Designing an antibody Fv against a ribonuclease inhibitor-like protein

The target was a ribonuclease inhibitor-like protein from the fish Megalobrama amblycephala, and the sequence used may represent just one domain.

Target sequence: MSFNDLQDSGVKLLSDGLKSPNCQLEKLRLCGCKVTDIGCGYLASALRSNPSHLRELDLRGNNLGESGVKMLSDLLNDPNCTLNKFMYVEQ

Starting antibody Fv: VH: QVQLRESGPGLVKPSQTLSLTCTVSGDSITRNSHEWNWIRQRPGRGLEWIGYIDRHGDTDYNPSLRSRIAISLETAKNQLSLRLSSVSAADTAIYYCARETLGLRPRYSFWIFDFWGQGTLVTVSS VL: DIQMTQSPSSLSASVGDRVTITCRASHNLGLLLNWYQQKPGKAPKLLIYAASHLQSGVPSRFSGSGSRTDFTLTISSLQPEDFAAYYCQQYWDYPYTFGQGTRLEIK

The two are predicted to dock like this:
Amino acid sequence: MSFNDLQDSGVKLLSDGLKSPNCQLEKLRLCGCKVTDIGCGYLASALRSNPSHLRELDLRGNNLGESGVKMLSDLLNDPNCTLNKFMYVEQ
Amino acid sequence: QVQLRESGPGLVKPSQTLSLTCTVSGDSITRNSHEWNWIRQRPGRGLEWIGYIDRHGDTDYNPSLRSRIAISLETAKNQLSLRLSSVSAADTAIYYCARETLGLRPRYSFWIFDFWGQGTLVTVSS
Amino acid sequence: DIQMTQSPSSLSASVGDRVTITCRASHNLGLLLNWYQQKPGKAPKLLIYAASHLQSGVPSRFSGSGSRTDFTLTISSLQPEDFAAYYCQQYWDYPYTFGQGTRLEIK
Repeated sequence: MSFNDLQDSGVKLLSDGLKSPNCQLEKLRLCGCKVTDIGCGYLASALRSNPSHLRELDLRGNNLGESGVKMLSDLLNDPNCTLNKFMYVEQ
Repeated sequence: QVQLRESGPGLVKPSQTLSLTCTVSGDSITRNSHEWNWIRQRPGRGLEWIGYIDRHGDTDYNPSLRSRIAISLETAKNQLSLRLSSVSAADTAIYYCARETLGLRPRYSFWIFDFWGQGTLVTVSS
Repeated sequence: DIQMTQSPSSLSASVGDRVTITCRASHNLGLLLNWYQQKPGKAPKLLIYAASHLQSGVPSRFSGSGSRTDFTLTISSLQPEDFAAYYCQQYWDYPYTFGQGTRLEIK
């Protein structure tokens, strides 16, 4: 399978699905998907809208930027959010 | 300041259930995003990760032990527990609880076991 | 499971020696490797995180290097308190796994 460049626009579509109250996804892996701080914003908004299921978010191999990292790491401090593991390594 | 202490029986008979408790002081098991882990050290075998529980009660276990493990929280006592069923001599080990902490840097995240209990020896023998 | 192989399994050295311990992973870890020290009868103690960063309170004679699959712990001038077991640990994926350990003994 070739590497899938989901990018920020693809992350927006995925995030619309994650907002659904029926979405019970616990682990999401988006390694090397060309996600930037824009995509992080979509994910953060989705996880605030549906905070009760996702435990792990793996974004290794993306260039999130300090803003992207901050938007998602702030969820770790939200007591209503189940996100507990946020993984990233740039470059 | 943060301290973890394991407690439980030091001797367990084969086929029974091993039950251990880890008491945490100087930190809350439910207020922060730490993960609370069990790790064991069998004679001559080095360190083996058993599993964790997070502040929400969600768990993940080593697949090699998954069918026999239950980790739980007792929030009123600021404790976590380990139950390991159907034990044999191969389960003889020093059992540690450990706090797992996320660190964030601009370009990477990292995970460490920054506080450990003193360990408790459990011997499985008839 | 990601296999972690340490070398050597044991090592004899004198106070003041420079010591190098290696750790090889069966999977590319990037930088997601920690080093622990364990003295007899004690719990492991974190020395190095993210392959090369010293934990607070760890003496500067300890250093870590490497990336991907090959990692090294170096002690630049051994002290009497450094005779212990040393373990690498990967945190790329579950289950977390440790190297088999390196026992550093006084010569």

The site included strand residues K85 to M87 and the adjoining loop, Y88 to E90. Around them lay helical residues such as S73 and L76, and the charged side chains of K27, R29, R55, E56 and R60. Numbering runs sequentially along each chain and follows no antibody convention.

Each variant was built from, and compared with, the best design so far, called the incumbent. All structures and binding effects here are computed estimates that experiments would have to confirm.

1. The first variant combined heavy-chain H34N and R107Q. H34, in CDR-H1, only grazed target N84, while R107, in CDR-H3, lay against target E90 and shared a backbone-to-backbone hydrogen bond with it. The result was a predicted loss, and the starting design remained the incumbent. The complex could not be modelled reliably, so neither the cause nor the responsible mutation could be identified.

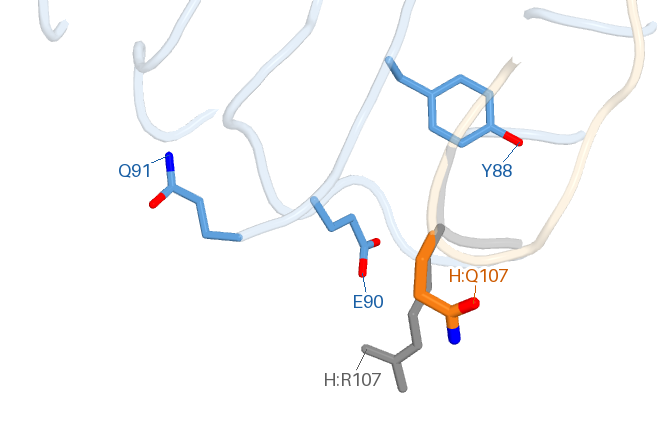
Heavy-chain R107Q is shown near target Y88, E90 and Q91, with the old side chain gray, the new one orange and target residues blue. Dashes in these pictures mark polar contacts in a single prediction; a bond that most other predictions lack is treated as absent in the text.

2. Light-chain W92D replaced a CDR-L3 tryptophan that rested against target R60 and hydrogen-bonded to it through the backbone. It gave a predicted loss and was discarded. No trustworthy pose emerged, but a broad aromatic ring may suit the flat end of this arginine better than a short acid does, despite the opposite charge.

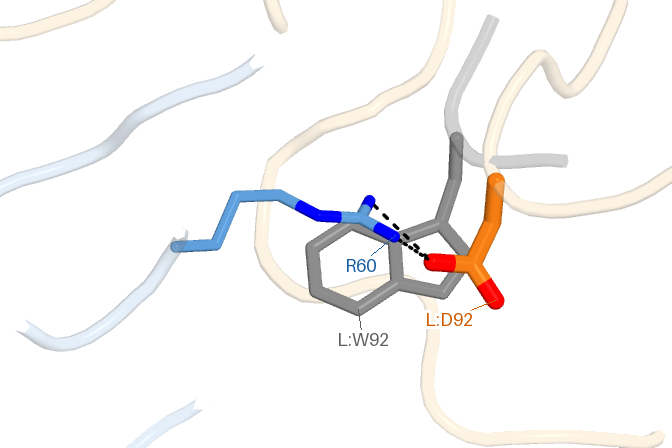
Light-chain W92D is shown beside target R60.

3. Heavy-chain W111Y exchanged one aromatic residue for another in CDR-H3, where tryptophan lay against target K85. A predicted gain made this variant the incumbent. Tyrosine kept that contact and added a hydrogen bond to the backbone of target F86, while heavy-chain S33, E35 and D54 settled against target L76, K85 and N84, respectively. The smaller, hydroxyl-bearing ring probably anchored the strand and allowed a closer fit.

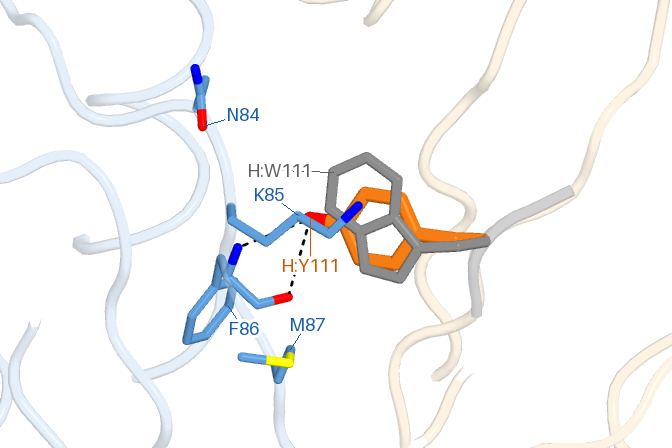
Heavy-chain W111Y is shown with target N84, K85, F86 and M87.

4. Heavy-chain L104I and P106V were made together in CDR-H3. L104 contacted target F86, whereas P106 merely brushed target V69, Y88 and E90. The pair produced a predicted gain and was carried forward. I104 reached target S73 as well as F86, and V106 met target E66, although heavy-chain S33 lost its packing against target L76. The beta-branched side chains may have fitted the helical surface better, but their contributions could not be separated.

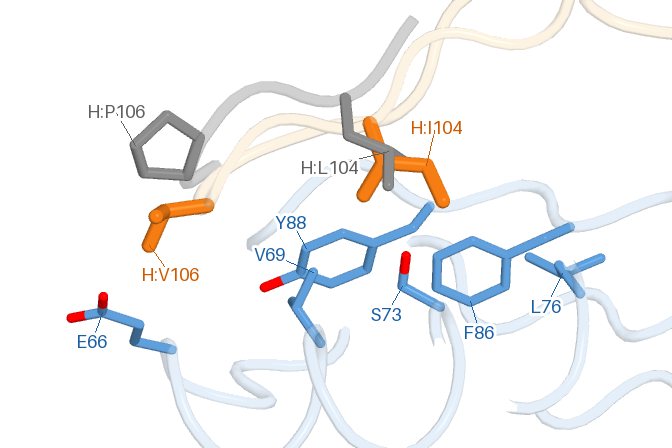
Heavy-chain L104I and P106V are shown with target E66, V69, S73, L76, F86 and Y88.

5. Heavy-chain R107L was paired with light-chain W92Y. In the incumbent, R107 held target E90 through a salt bridge, packing and a backbone hydrogen bond, and W92 engaged target R60. The predicted loss was large, and both mutations were dropped. Leucine gave up the salt bridge, but both positions kept their other contacts, and heavy-chain V106 gained a backbone hydrogen bond to target Y88. These modest changes did not readily explain so large an effect.

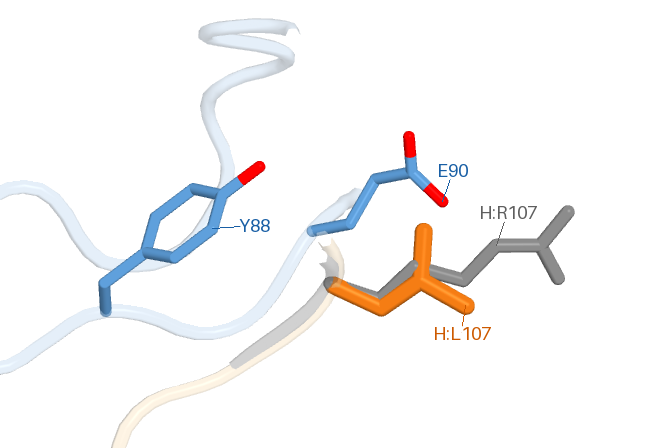
Heavy-chain R107L is shown near target Y88 and E90.

6. Heavy-chain T59S and Y108R altered two loops. The backbone of T59, in CDR-H2, hydrogen-bonded to target R55, and Y108, in CDR-H3, leaned on target V89. A large predicted loss left the incumbent in place. The variant had no dependable pose. Putting a charged side chain beside valine may have spoiled a nonpolar contact, though T59S could also have contributed.

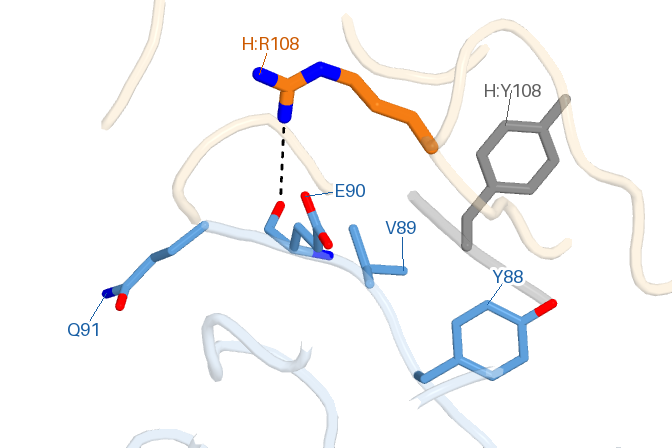
Heavy-chain Y108R is shown with target Y88, V89, E90 and Q91.

7. Heavy-chain I104G removed the side chain that touched target S73 and F86. This single mutation caused a large predicted loss and was rejected. Glycine made no lasting contact, and heavy-chain L102, V106 and R107 lost their packing against target L76, E66 and E90. New contacts elsewhere, including a hydrogen bond from heavy-chain Y52 to target E56, did not compensate. Hydrophobic bulk here probably both covered the surface and steadied the loop.

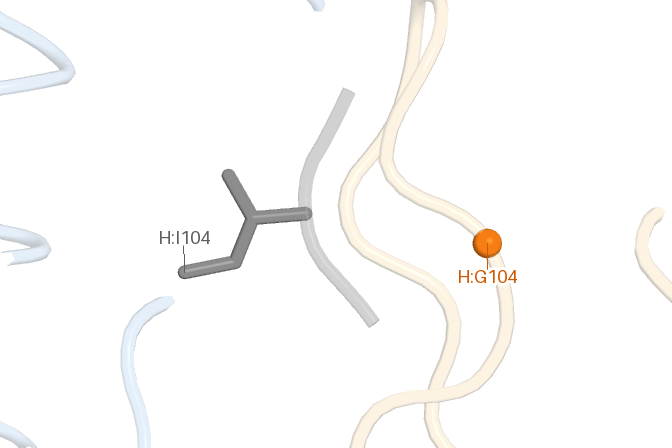
Heavy-chain I104G is shown with the earlier binder laid onto the new pose and no target residue drawn.

8. Light-chain Y94E put an acid in place of a CDR-L3 tyrosine that lay against target K85 and hydrogen-bonded to it. The variant showed a predicted gain and became the incumbent. E94 sat near the like-charged target E56. Heavy-chain D60 gained a salt bridge to target R55, but heavy-chain E35 lost one to target K85, and heavy-chain Y52 lost its hydrogen bond to target R55. This mixed exchange left the gain unexplained.

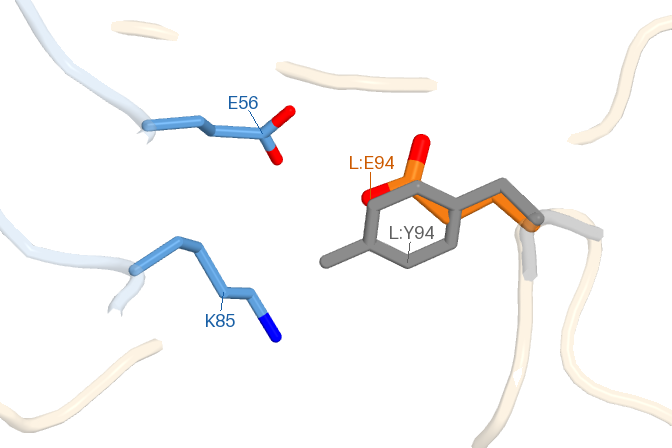
Light-chain Y94E is shown with target E56 and K85.

9. Heavy-chain Y52F and D60F introduced phenylalanines into CDR-H2. Y52 touched target K85, while D60 formed salt bridges with target K27 and R55, close to target E56. The pair was set aside after a large predicted loss. F52 had no stable contact, F60 scarcely reached K27, and neighbouring contacts with target R55 and T82 disappeared, although light-chain E94 now paired with target K85. Losing the aspartate's charge pairing was a plausible cause, but it was not tested alone.

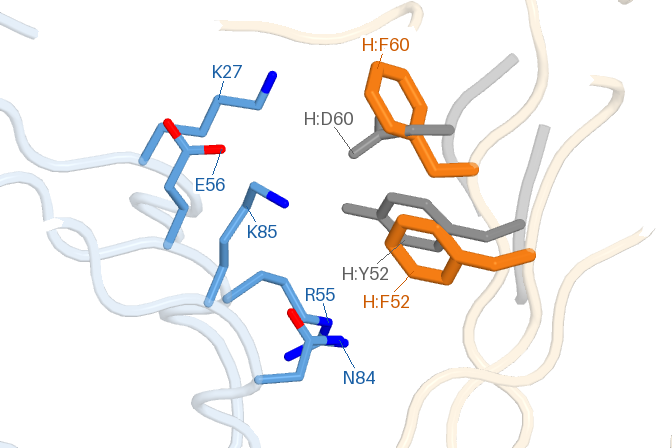
Heavy-chain D60F and Y52F are shown with target K27, R55, E56, N84 and K85.

10. Heavy-chain R107S was combined with light-chain G30S. R107 still made its salt bridge, packing contact and backbone hydrogen bond with target E90, whereas G30, in CDR-L1, had no consistent partner. Together they yielded a predicted gain, and both entered the incumbent. S107 retained all but the salt bridge, and S30 met target V89. The bridge thus appeared dispensable, though either serine could have supplied the benefit.

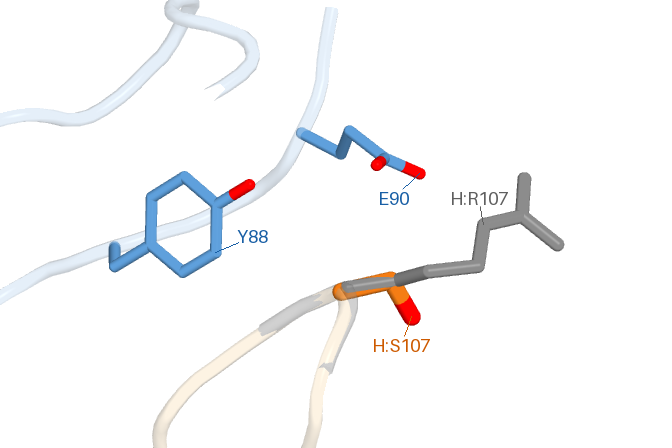
Heavy-chain R107S is shown near target Y88 and E90.

11. Heavy-chain S33R and D54S changed a serine that grazed target L76 and an aspartate that lay against target N84 and hydrogen-bonded to it. Predicted binding was essentially unchanged, so the incumbent stood. R33 pressed against L76 and bonded to the N84 backbone, while S54 made only faint contact with N84. The additions may have been offset by losses, including the salt bridge between heavy-chain D60 and target R55.

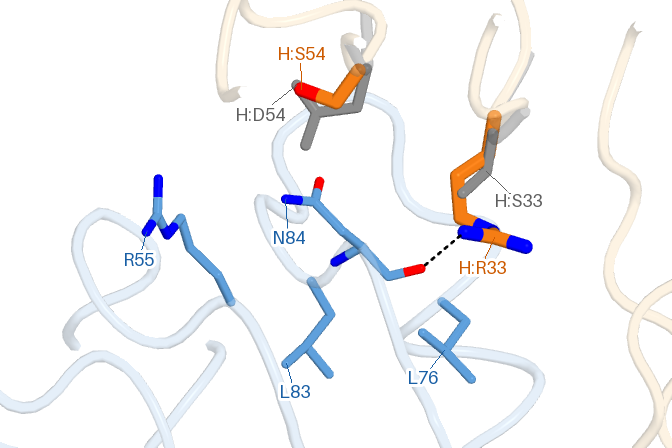
Heavy-chain S33R and D54S are shown with target R55, L76, L83 and N84.

12. Heavy-chain E35F replaced a CDR-H1 glutamate that rested against target N84 and K85. The prediction was neutral, and the mutation was not kept. Phenylalanine touched the same residues, while a few contacts elsewhere lapsed. Because E35 no longer formed a salt bridge with K85, its role was probably packing that a ring could also provide.

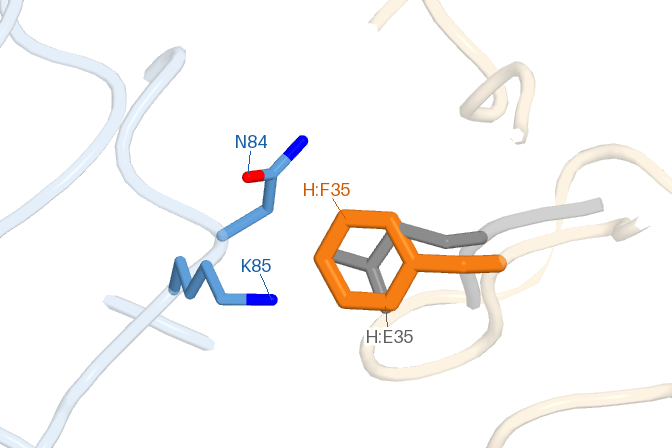
Heavy-chain E35F is shown beside target N84 and K85.

13. Heavy-chain D54S was then made alone, again replacing the aspartate that touched and hydrogen-bonded to target N84. Neither a gain nor a loss was predicted, and the incumbent was retained. Serine hardly reached N84, and heavy-chain D58 and T59 lost their polar links to target R55. These interactions apparently added little net stability, as is common for polar groups that water can also satisfy.

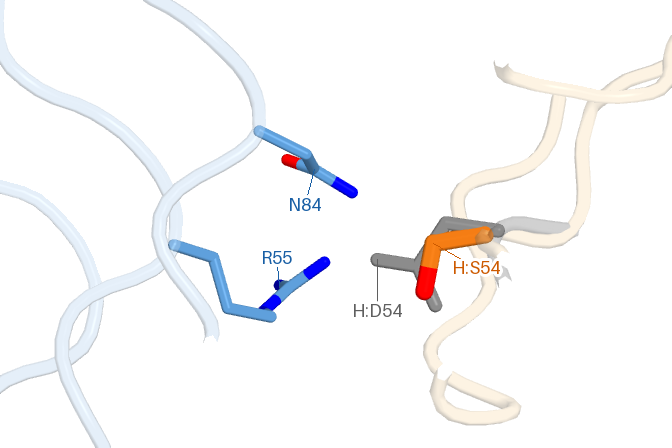
Heavy-chain D54S is shown with target R55 and N84.

14. Heavy-chain S33R returned alongside heavy-chain R105S. S33 made only glancing contact with target L76, as did R105 with target V69. Predicted binding stayed level, and neither mutation was adopted. R33 now hydrogen-bonded to target S73 and N77, S105 still skimmed V69, and heavy-chain E35 regained its salt bridge to target K85. The contacts did not reveal why these extra bonds brought no benefit.

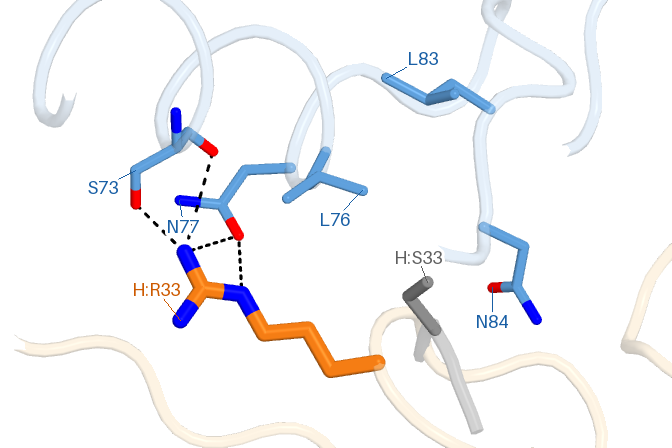
Heavy-chain S33R is shown with target S73, L76, N77, L83 and N84.

15. Heavy-chain D60R and R105L changed the aspartate that bridged target K27 and R55 and the arginine that brushed target V69. A predicted loss followed, and the incumbent was kept. R60 of the heavy chain formed a salt bridge with target E56 but sat near the positive K27, while L105 remained marginal. The charge reversal was the likelier cause, consistent with variant 9, although both variants carried a second mutation.

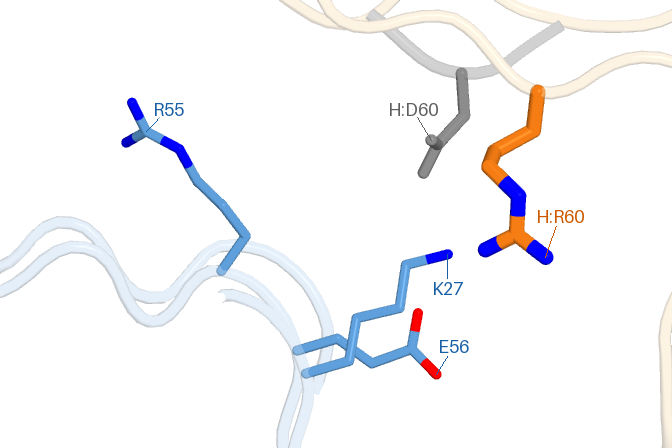
Heavy-chain D60R is shown with target K27, R55 and E56.

The best design was variant 10, a large predicted gain over the start, with a confidently modelled interface. It carried heavy-chain L104I, P106V, R107S and W111Y, together with light-chain G30S and Y94E.

Final sequence: VH: QVQLRESGPGLVKPSQTLSLTCTVSGDSITRNSHEWNWIRQRPGRGLEWIGYIDRHGDTDYNPSLRSRIAISLETAKNQLSLRLSSVSAADTAIYYCARETLGIRVSYSFYIFDFWGQGTLVTVSS VL: DIQMTQSPSSLSASVGDRVTITCRASHNLSLLLNWYQQKPGKAPKLLIYAASHLQSGVPSRFSGSGSRTDFTLTISSLQPEDFAAYYCQQYWDEPYTFGQGTRLEIK

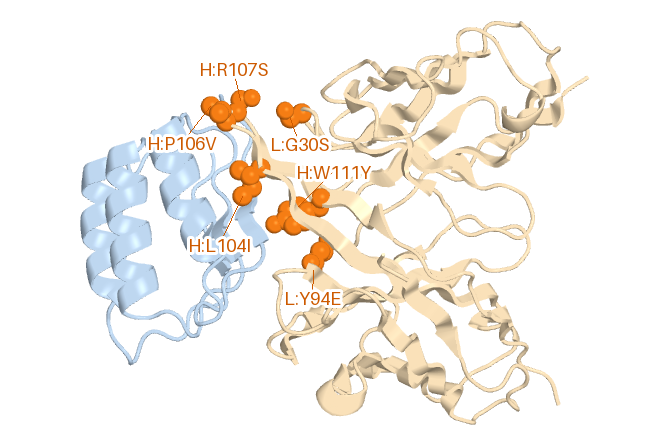
The whole final complex is shown with the target pale blue, the binder pale orange and side chains that differ from the start as orange spheres.

The predictions favored a CDR-H3 that followed the target from N84 to E90, with heavy-chain S107, S109 and Y111 hydrogen-bonding to its backbone. Single mutations gave the clearest evidence, supporting tyrosine over tryptophan at heavy-chain 111, a branched hydrophobic side chain at heavy-chain 104 against target S73 and F86, tryptophan over aspartate at light-chain 92 against target R60 and, for unclear reasons, glutamate over tyrosine at light-chain 94.

Paired mutations more tentatively favored an acid at heavy-chain 60 facing target K27 and R55, valine and serine at heavy-chain 106 and 107, and heavy-chain Y108 and light-chain S30 around target V89. Salt bridges from heavy-chain E100 to target K85 and from light-chain D93 to target R29 and R60 also featured in the final model but were never tested. Heavy-chain positions 33, 35 and 54 tolerated the changes tried, without benefit. The predictions argued against glycine at heavy-chain 104 and, less firmly, against removing the negative charge at heavy-chain 60 or replacing the aromatic residues at heavy-chain 108 and light-chain 92.